Designing a minibinder against an ArnR1-like winged helix-turn-helix protein

Target, from a Nitrososphaerota archaeon: MIRRSKLEVFMDIMKVVAEEREMRRTRIMYKANLAWKVLNEALDSMEKRGMLQSEETPSGVFVKLTPTGKEILDRFCEVESVFVERTDAAIQLMYPTTKMNALR

Starting binder: SDRELERLAERLPPEIRREVERELEREFERRGIRSRSRRRRIKRAVLEAVIAAYPLFSDPREFRRAIRDLFFILKAVR

This is the structural model for those sequences.
């Protein structure tokens, strides 16, 4: 069964919100697959930390990443990217160990 | 460079720095990552993420939990 950590929920929300310039809370709920209460608690927490910014309008609550939130998301995605990179094996095939040592 | 990484790490409280470095070494061993160049790229990316996030947490215990959550998530990224 599938309980996401608090950080995992934050990252999922930020990835979803980053898909558009701003996003309605209900759309975030569906795309992140979160219960409404869980989503709103996470959004409130993230907004207090300065990662997200909310605007209430007659048509609903819209959410966007702050510059800080975008930086955090970009850094986290970079971390994921460097770990998933399968280039060690591919690089060694293209650059045998001797050449890899010379590149350092 | 190693010097550059040391400067980044010094921006963190010593307890946090040691926890990040310990978790990185464990992950390097688990994944079989031996390349110095790749270890430096990963360490830099992780340190920069942790430094950026650090000011957002007022409670050191909460931040240490977030670091553990980060490495837990990374195990799934394989």
């Amino acid at each position: 069964m599938i309980r996401r950590s608090k950080l995992e929920v934050f990252m999922d929300i930020m990835k979803v919100v980053a898909e558009e310039r701003e996003m309605r809370r209900t759309r975030i709920m569906y795309k992140a697959n979160l219960a409404w209460k869980v989503l709103n608690e996470a959004l409130d927490s993230m907004e207090k930390r300065g990662m997200l910014q909310s605007e209430e309008t007659p048509s609903g609550v819209f959410v966007k990443l702050t510059p800080t939130g975008k930086e955090i998301l970009d850094r986290f995605c970079e971390v994921e990217s460097v770990f998933v990179e399968r280039t060690d094996a591919a690089i060694q095939l293209m650059y045998p160990t001797t050449k890899m040592n010379a590149l350092r | 460079s190693d010097r550059e990484l040391e400067r980044l790490a010094e921006r963190l409280p010593p307890e946090i720095r040691r926890e990040v470095e310990r978790e990185l070494e464990r992950e390097f061993e688990r994944r079989g990552i031996r390349s110095r160049s790749r270890r430096r790229r990963i360490k830099r990316a992780v340190l920069e993420a942790v430094i950026a996030a650090y000011p957002l947490f007022s409670d050191p215990r909460e931040f240490r939990r977030a670091i553990r959550d980060l490495f837990f998530i990374l195990k799934a990224v394989r």

The site is mostly helical. It combines a nonpolar surface, including target Leu7, Ile72, Phe76, Val79, Val82 and Phe83, with charged residues such as target Arg49 and Arg75. The binder meets it mainly through its third and fourth helices.

All structures here are models, and every effect on binding is predicted from them rather than measured. Mutations are always in the binder. Each mutant is built on and compared with the reference, the best design so far, which is initially the starting binder.

1. Q: What do p.Ser37Arg, p.Glu48Leu and p.Ala49Phe do together?
A: They are predicted to boost binding, and this mutant becomes the reference. In helix 3, Ala49 met only target Arg75, whereas phenylalanine also reaches target Met11, Ile72 and Phe76. Leu48 gives up a salt bridge to target Arg75 but still lies against it. Position 37 has no lasting contact either way. Added nonpolar burial plausibly helps, though no mutation is tested alone.

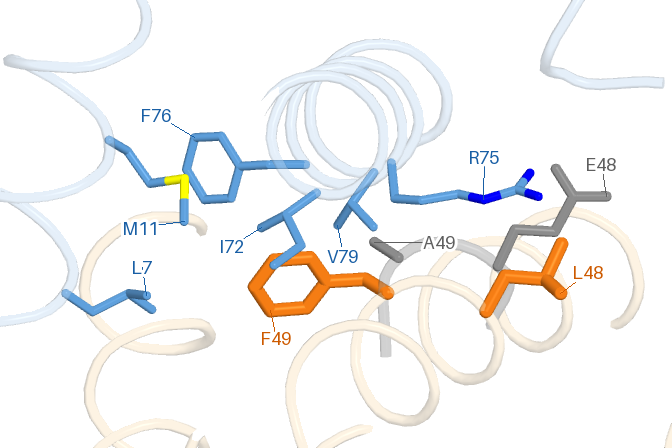
Mutations p.Ala49Phe and p.Glu48Leu near target Met11, Ile72, Arg75 and Phe76, with old side chains gray, new ones orange and target residues blue. In every panel, a dashed line is a polar contact in that particular model; the description keeps to bonds found in a majority of the models.

2. Q: How does a mutant with p.Arg31Tyr and p.Leu56Met fare?
A: It ranks lower and is dropped. Tyr31, in helix 2, loses arginine's contact with target Phe83, as do binder Glu27, Ile33 and Arg38. Met56 gains a backbone hydrogen bond to target Arg49 but lets go of target Thr68 and Ile72. Either region could account for the decline.

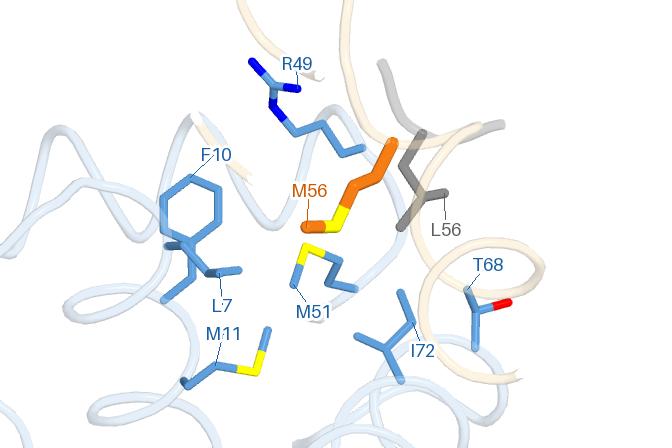
Mutation p.Leu56Met near target Arg49, Met51, Thr68 and Ile72.

3. Q: What follows from p.Ala52Arg and p.Leu74Met?
A: The rank is about the same, so the reference stays. Arg52 turns a marginal position into a hydrogen bond with target Thr68 and a salt bridge with target Glu71. Met74 keeps target Val79 and Phe83 and adds Phe76 and Glu80. Losses elsewhere, including binder Phe49's contact with target Ile72, may offset these gains.

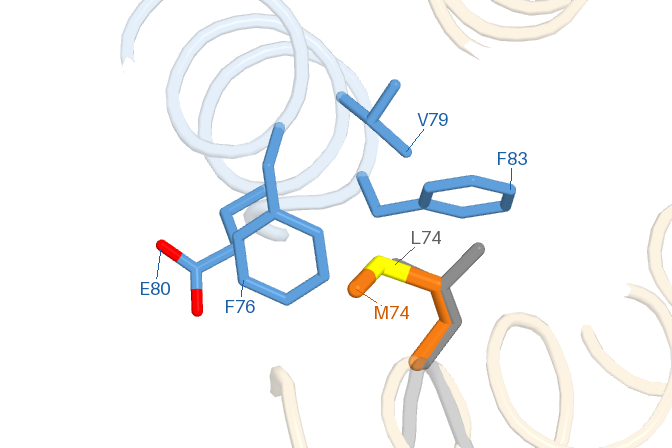
Mutation p.Leu74Met near target Phe76, Val79, Glu80 and Phe83.

4. Q: Where do p.Arg38Leu and p.Leu48Ile leave the design?
A: Predicted binding worsens, and neither is kept. Arg38 donated a hydrogen bond to the backbone of target Phe83, which a leucine side chain cannot do. Ile48 still meets target Arg75, but its branching next to the backbone may suit helix 3 less well.

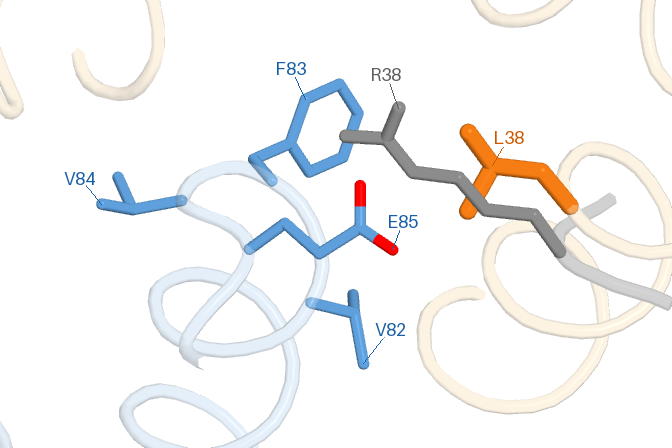
Mutation p.Arg38Leu near target Val82, Phe83, Val84 and Glu85.

5. Q: What is the effect of p.Arg65Gln and p.Val77Leu?
A: This mutant ranks higher and becomes the reference. Val77, in the binder's terminal loop, only brushed target Glu80, Phe83 and Val84; the longer leucine settles against Glu80. Position 65 has no regular partner before or after. Some contacts disappear elsewhere, so the contacts explain the gain only partly.

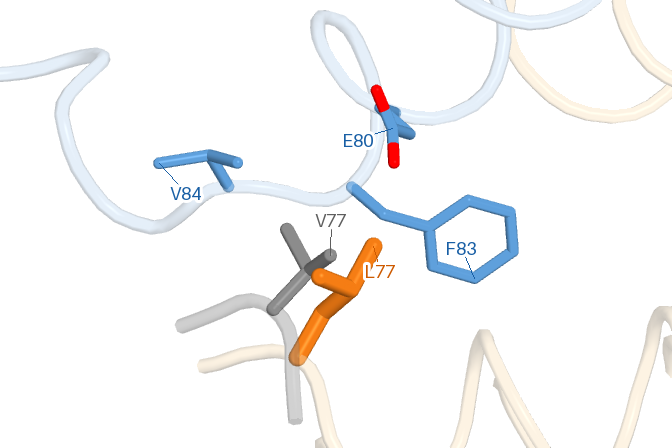
Mutation p.Val77Leu near target Glu80, Phe83 and Val84.

6. Q: How do p.Glu27Trp and p.Leu48Gln affect predicted binding?
A: They diminish it sharply and are discarded. Trp27 still meets target Phe83 and Gln48 still meets target Arg75, while binder Arg31 and Arg41 lose target Phe83 and Val82, respectively. Glutamine may cover arginine's hydrocarbon stem less well than leucine, but the contacts hardly explain so large a fall.

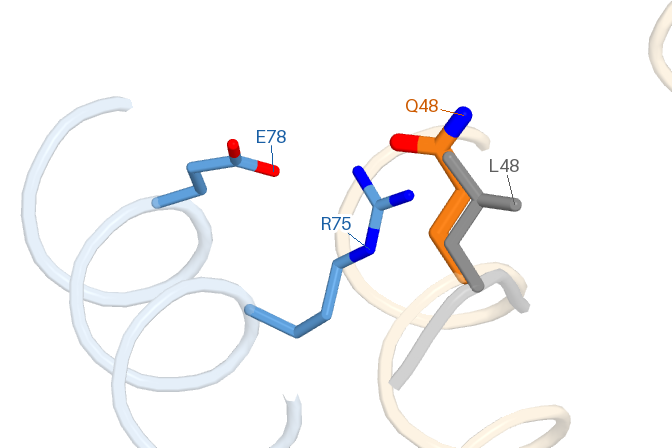
Mutation p.Leu48Gln near target Arg75 and Glu78.

7. Q: What happens with p.Glu27Asp and p.Arg78Leu?
A: Predicted binding is essentially unchanged, and the reference stands. The shorter Asp27 only grazes target Phe83, while Leu78, at the binder's tip, firms up a faint contact with target Val84. The effects may cancel, or both may be minor.

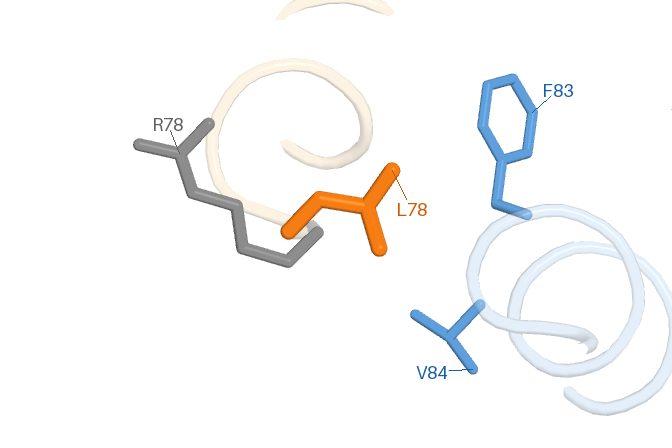
Mutation p.Arg78Leu near target Phe83 and Val84.

8. Q: How does the combination of p.Ile42Met, p.Ala45Lys and p.Leu70Ile rank?
A: Lower, so it is set aside. Met42 retains target Val82 and Phe83. Lys45 extends beyond target Val79 to Val82 and forms a salt bridge with target Glu78. In helix 4, however, Ile70 keeps target Leu7 but loses Phe76, which may cost more than the charge pair earns.

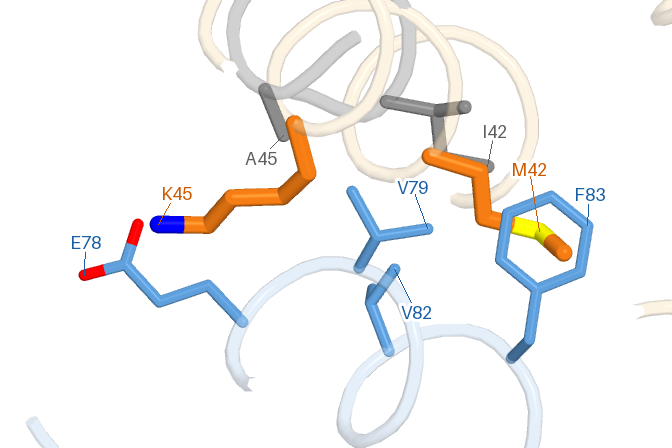
Mutations p.Ala45Lys and p.Ile42Met near target Glu78, Val79, Val82 and Phe83.

9. Q: What comes of p.Arg41Gln and p.Leu70Val?
A: The mutant is predicted to bind far worse and is not kept. Gln41 preserves the contact with target Val82, though it removes a positive charge near target Glu78. Val70, like isoleucine, holds target Leu7 but misses Phe76, suggesting that leucine's shape is needed to span both.

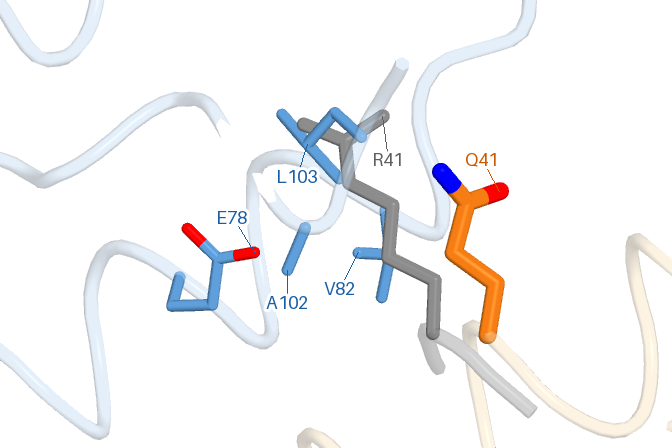
Mutation p.Arg41Gln near target Glu78 and Val82.

10. Q: What do p.Leu48Val, p.Ala53Ile and p.Asp69Thr bring?
A: They lower the rank, leaving the reference in place. Each keeps its partners: position 48 meets target Arg75, 53 skims target Ile72, and 69 meets target Ser5 and Leu7. Elsewhere, binder Phe57 loses target Arg49 and binder Ile73 loses target Leu7. All the new side chains are beta-branched, which may strain their helices.

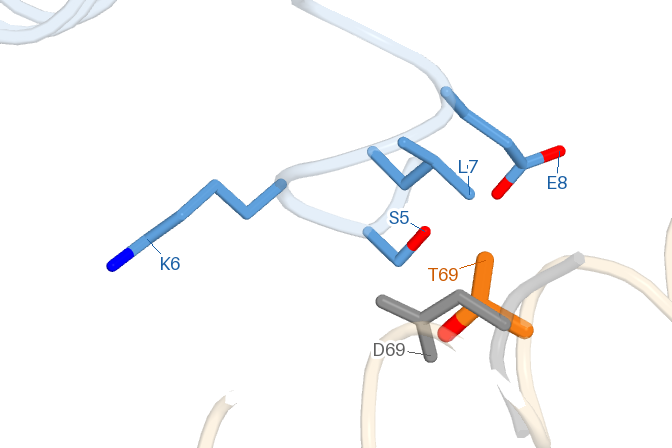
Mutation p.Asp69Thr near target Ser5, Lys6, Leu7 and Glu8.

11. Q: What is the result of p.Ala45Asp, p.Glu62Ala and p.Asp69Asn?
A: The mutant ranks far lower and is dropped. It cannot be placed reliably on the target, so its contacts are unknown. Alanine cannot form Glu62's salt bridges with target Lys6 and Arg49. Asp45 would put a charge beside nonpolar target Val79, and Asn69 removes one near target Ser5. Any of these might contribute.

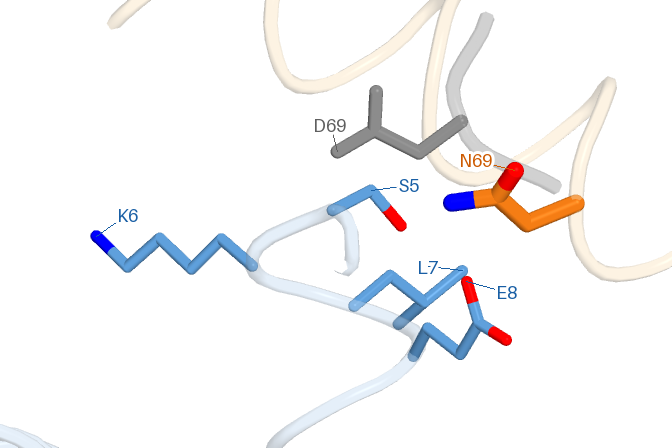
Mutation p.Asp69Asn, laid onto the reference's pose, near target Ser5, Lys6, Leu7 and Glu8.

12. Q: How does the design respond to p.Glu27Gln, p.Phe49Gly and p.Glu62Asp?
A: Predicted binding falls steeply, and none is retained. Without the ring, position 49 loses target Met11 and Phe76 and only grazes Arg75; glycine also tends to weaken helices. Asp62 keeps the salt bridge to target Arg49 but not Lys6, and Gln27 stays on target Phe83. The missing ring is the likeliest main cause.

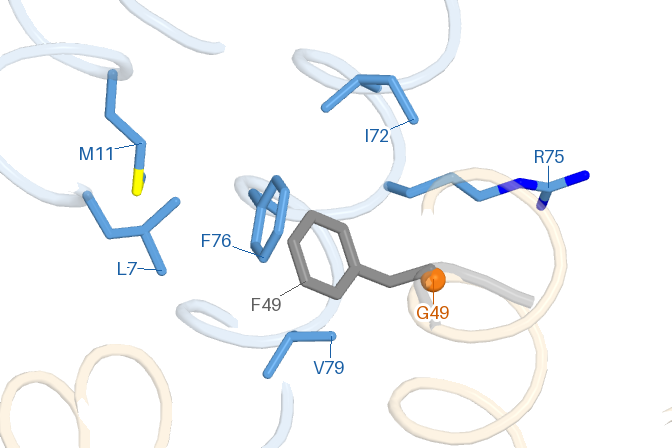
Mutation p.Phe49Gly near target Met11, Arg75 and Phe76.

13. Q: What about p.Ile42Phe, p.Leu56Tyr and p.Leu77Arg?
A: This mutant is predicted to bind worse and is discarded. Phe42 keeps target Val82 and Phe83. Tyr56 retains its backbone hydrogen bond but trades target Met51 and Ile72 for side-chain contact with Arg49 and Thr68. Arg77 gains a salt bridge to target Glu80, yet approaches target Lys15, which may repel it.

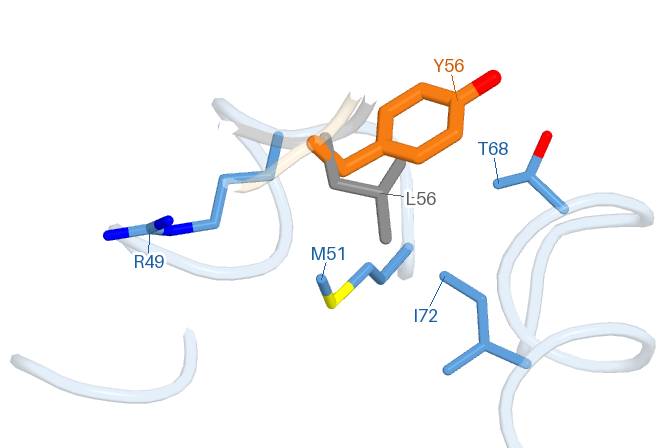
Mutation p.Leu56Tyr near target Arg49, Met51, Thr68 and Ile72.

14. Q: Where does a mutant with p.Arg38Trp and p.Val46Ile rank?
A: About level with the reference, which stays. Arg38 has only fleeting contacts in this reference, whereas tryptophan rests against target Glu85 and Arg86. Ile46 meets target Val79 just as valine did. Extra contact at this edge of the site appears to add little.

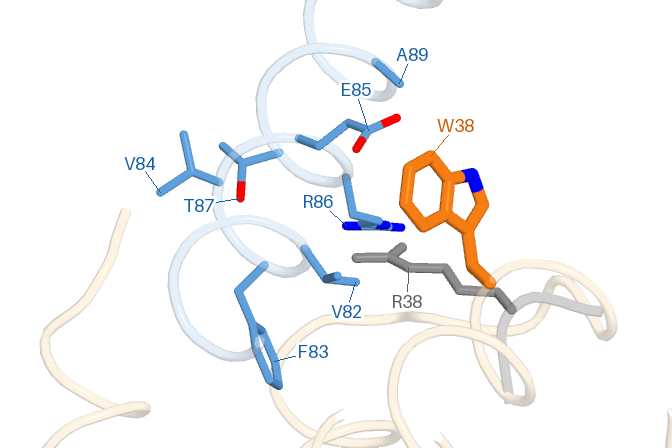
Mutation p.Arg38Trp near target Phe83, Val84, Glu85 and Arg86.

15. Q: What do p.Glu62Asp and p.Ala66Gly do to predicted binding?
A: They diminish it and are not kept. Here Asp62 holds both salt bridges, to target Lys6 and Arg49, and position 66 still just brushes target Leu7. Binder Leu56 loses its backbone hydrogen bond to target Arg49. The shorter acid may shift the fit, or glycine may loosen helix 4.

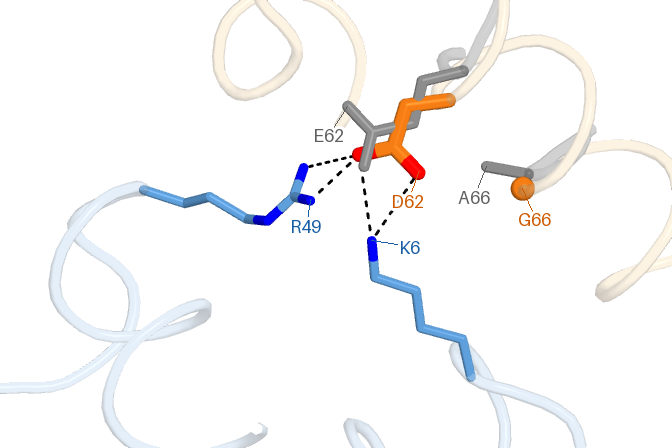
Mutations p.Glu62Asp and p.Ala66Gly, shown with target Lys6 and Arg49.

16. Q: How do p.Leu70Val and p.Ile73Tyr perform together?
A: They rank lower, so the reference remains. Val70 again loses target Phe76. Tyr73 keeps target Glu8 and Phe76 and gains a hydrogen bond to Glu80, but gives up Leu7. The polar bond apparently does not repay the lost nonpolar contact.

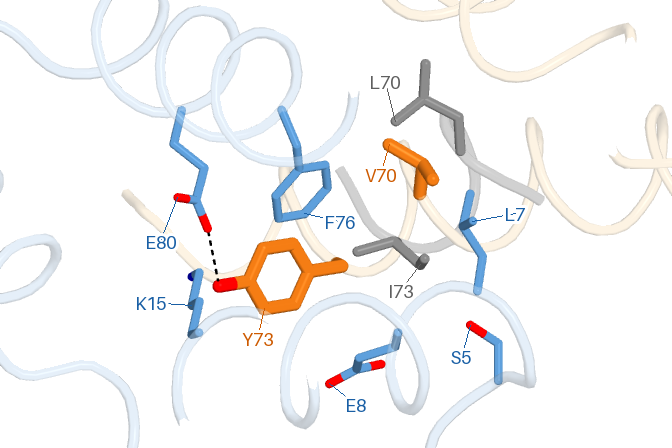
Mutations p.Ile73Tyr and p.Leu70Val near target Leu7, Glu8, Phe76 and Glu80.

17. Q: What is the outcome of p.Leu48Asn and p.Leu74Ala?
A: Worse binding is predicted, and both are dropped. Short, polar Asn48 only skims target Arg75 and Glu78, while Ala74 keeps target Phe83 but cannot reach Val79. Binder Phe49 also loses target Met11. New contacts from neighbors seem not to replace the leucines.

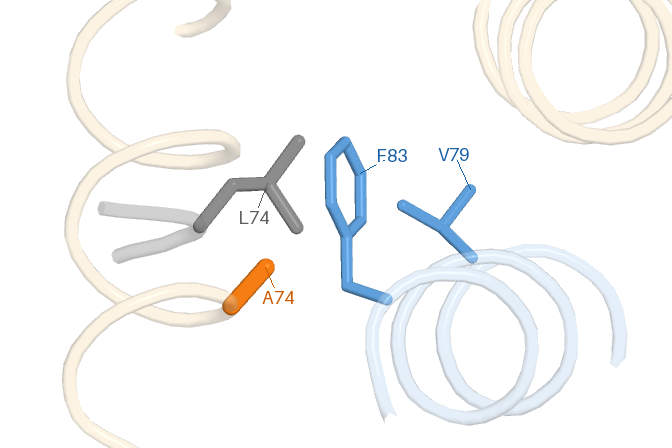
Mutation p.Leu74Ala near target Val79 and Phe83.

18. Q: How do p.Arg41Phe and p.Asp69His fare?
A: They rank far lower and are not carried forward. Phe41 loses arginine's contact with target Val82, His69 keeps only a faint touch on target Ser5 and Leu7, and the binder shifts position. The rigid rings may fit poorly, or the lost charges may matter.

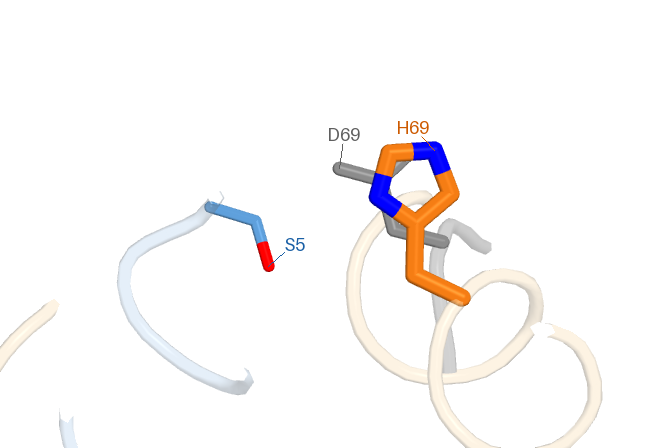
Mutation p.Asp69His near target Ser5, with the old binder laid onto the new pose.

The best design is mutant 5, carrying p.Ser37Arg, p.Glu48Leu, p.Ala49Phe, p.Arg65Gln and p.Val77Leu. It ranks far higher than the starting binder, and its interface is predicted with confidence.

Final binder: SDRELERLAERLPPEIRREVERELEREFERRGIRSRRRRRRIKRAVLLFVIAAYPLFSDPREFRQAIRDLFFILKALR

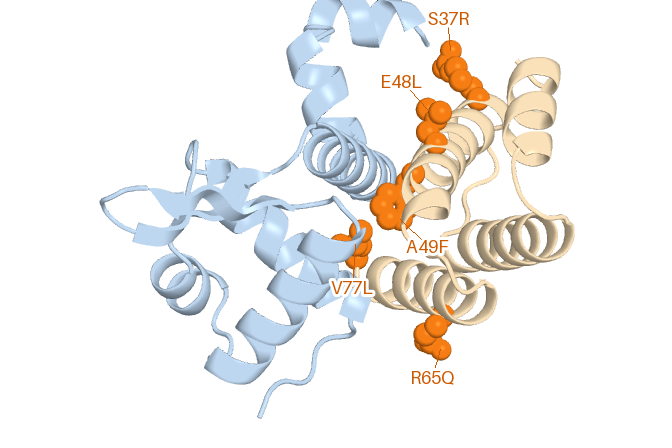
The whole final complex, with the target pale blue, the binder pale orange and side chains that differ from the start as orange spheres.

What does this target want? Mutations always came in groups, so preferences at single positions are inferences. The predictions favor a nonpolar center: binder Phe49 against target Met11, Arg75 and Phe76, Leu48 along target Arg75, and Leu70 and Ile73 spanning target Leu7 and Phe76. Binder Ile42, Ala45, Val46 and a long nonpolar side chain at 74 cover target Val79, Val82 and Phe83, while Leu56 meets target Met51 and Ile72.

Around that center, they favor binder Glu62 paired with target Lys6 and Arg49, Asp69 beside target Ser5, Arg41 on target Val82 and Leu77 on target Glu80. They disfavor glycine in the contacting helices, polar residues at 48, beta-branched residues at 48 or 70, and extra salt bridges or hydrogen bonds that come at the expense of nonpolar fit.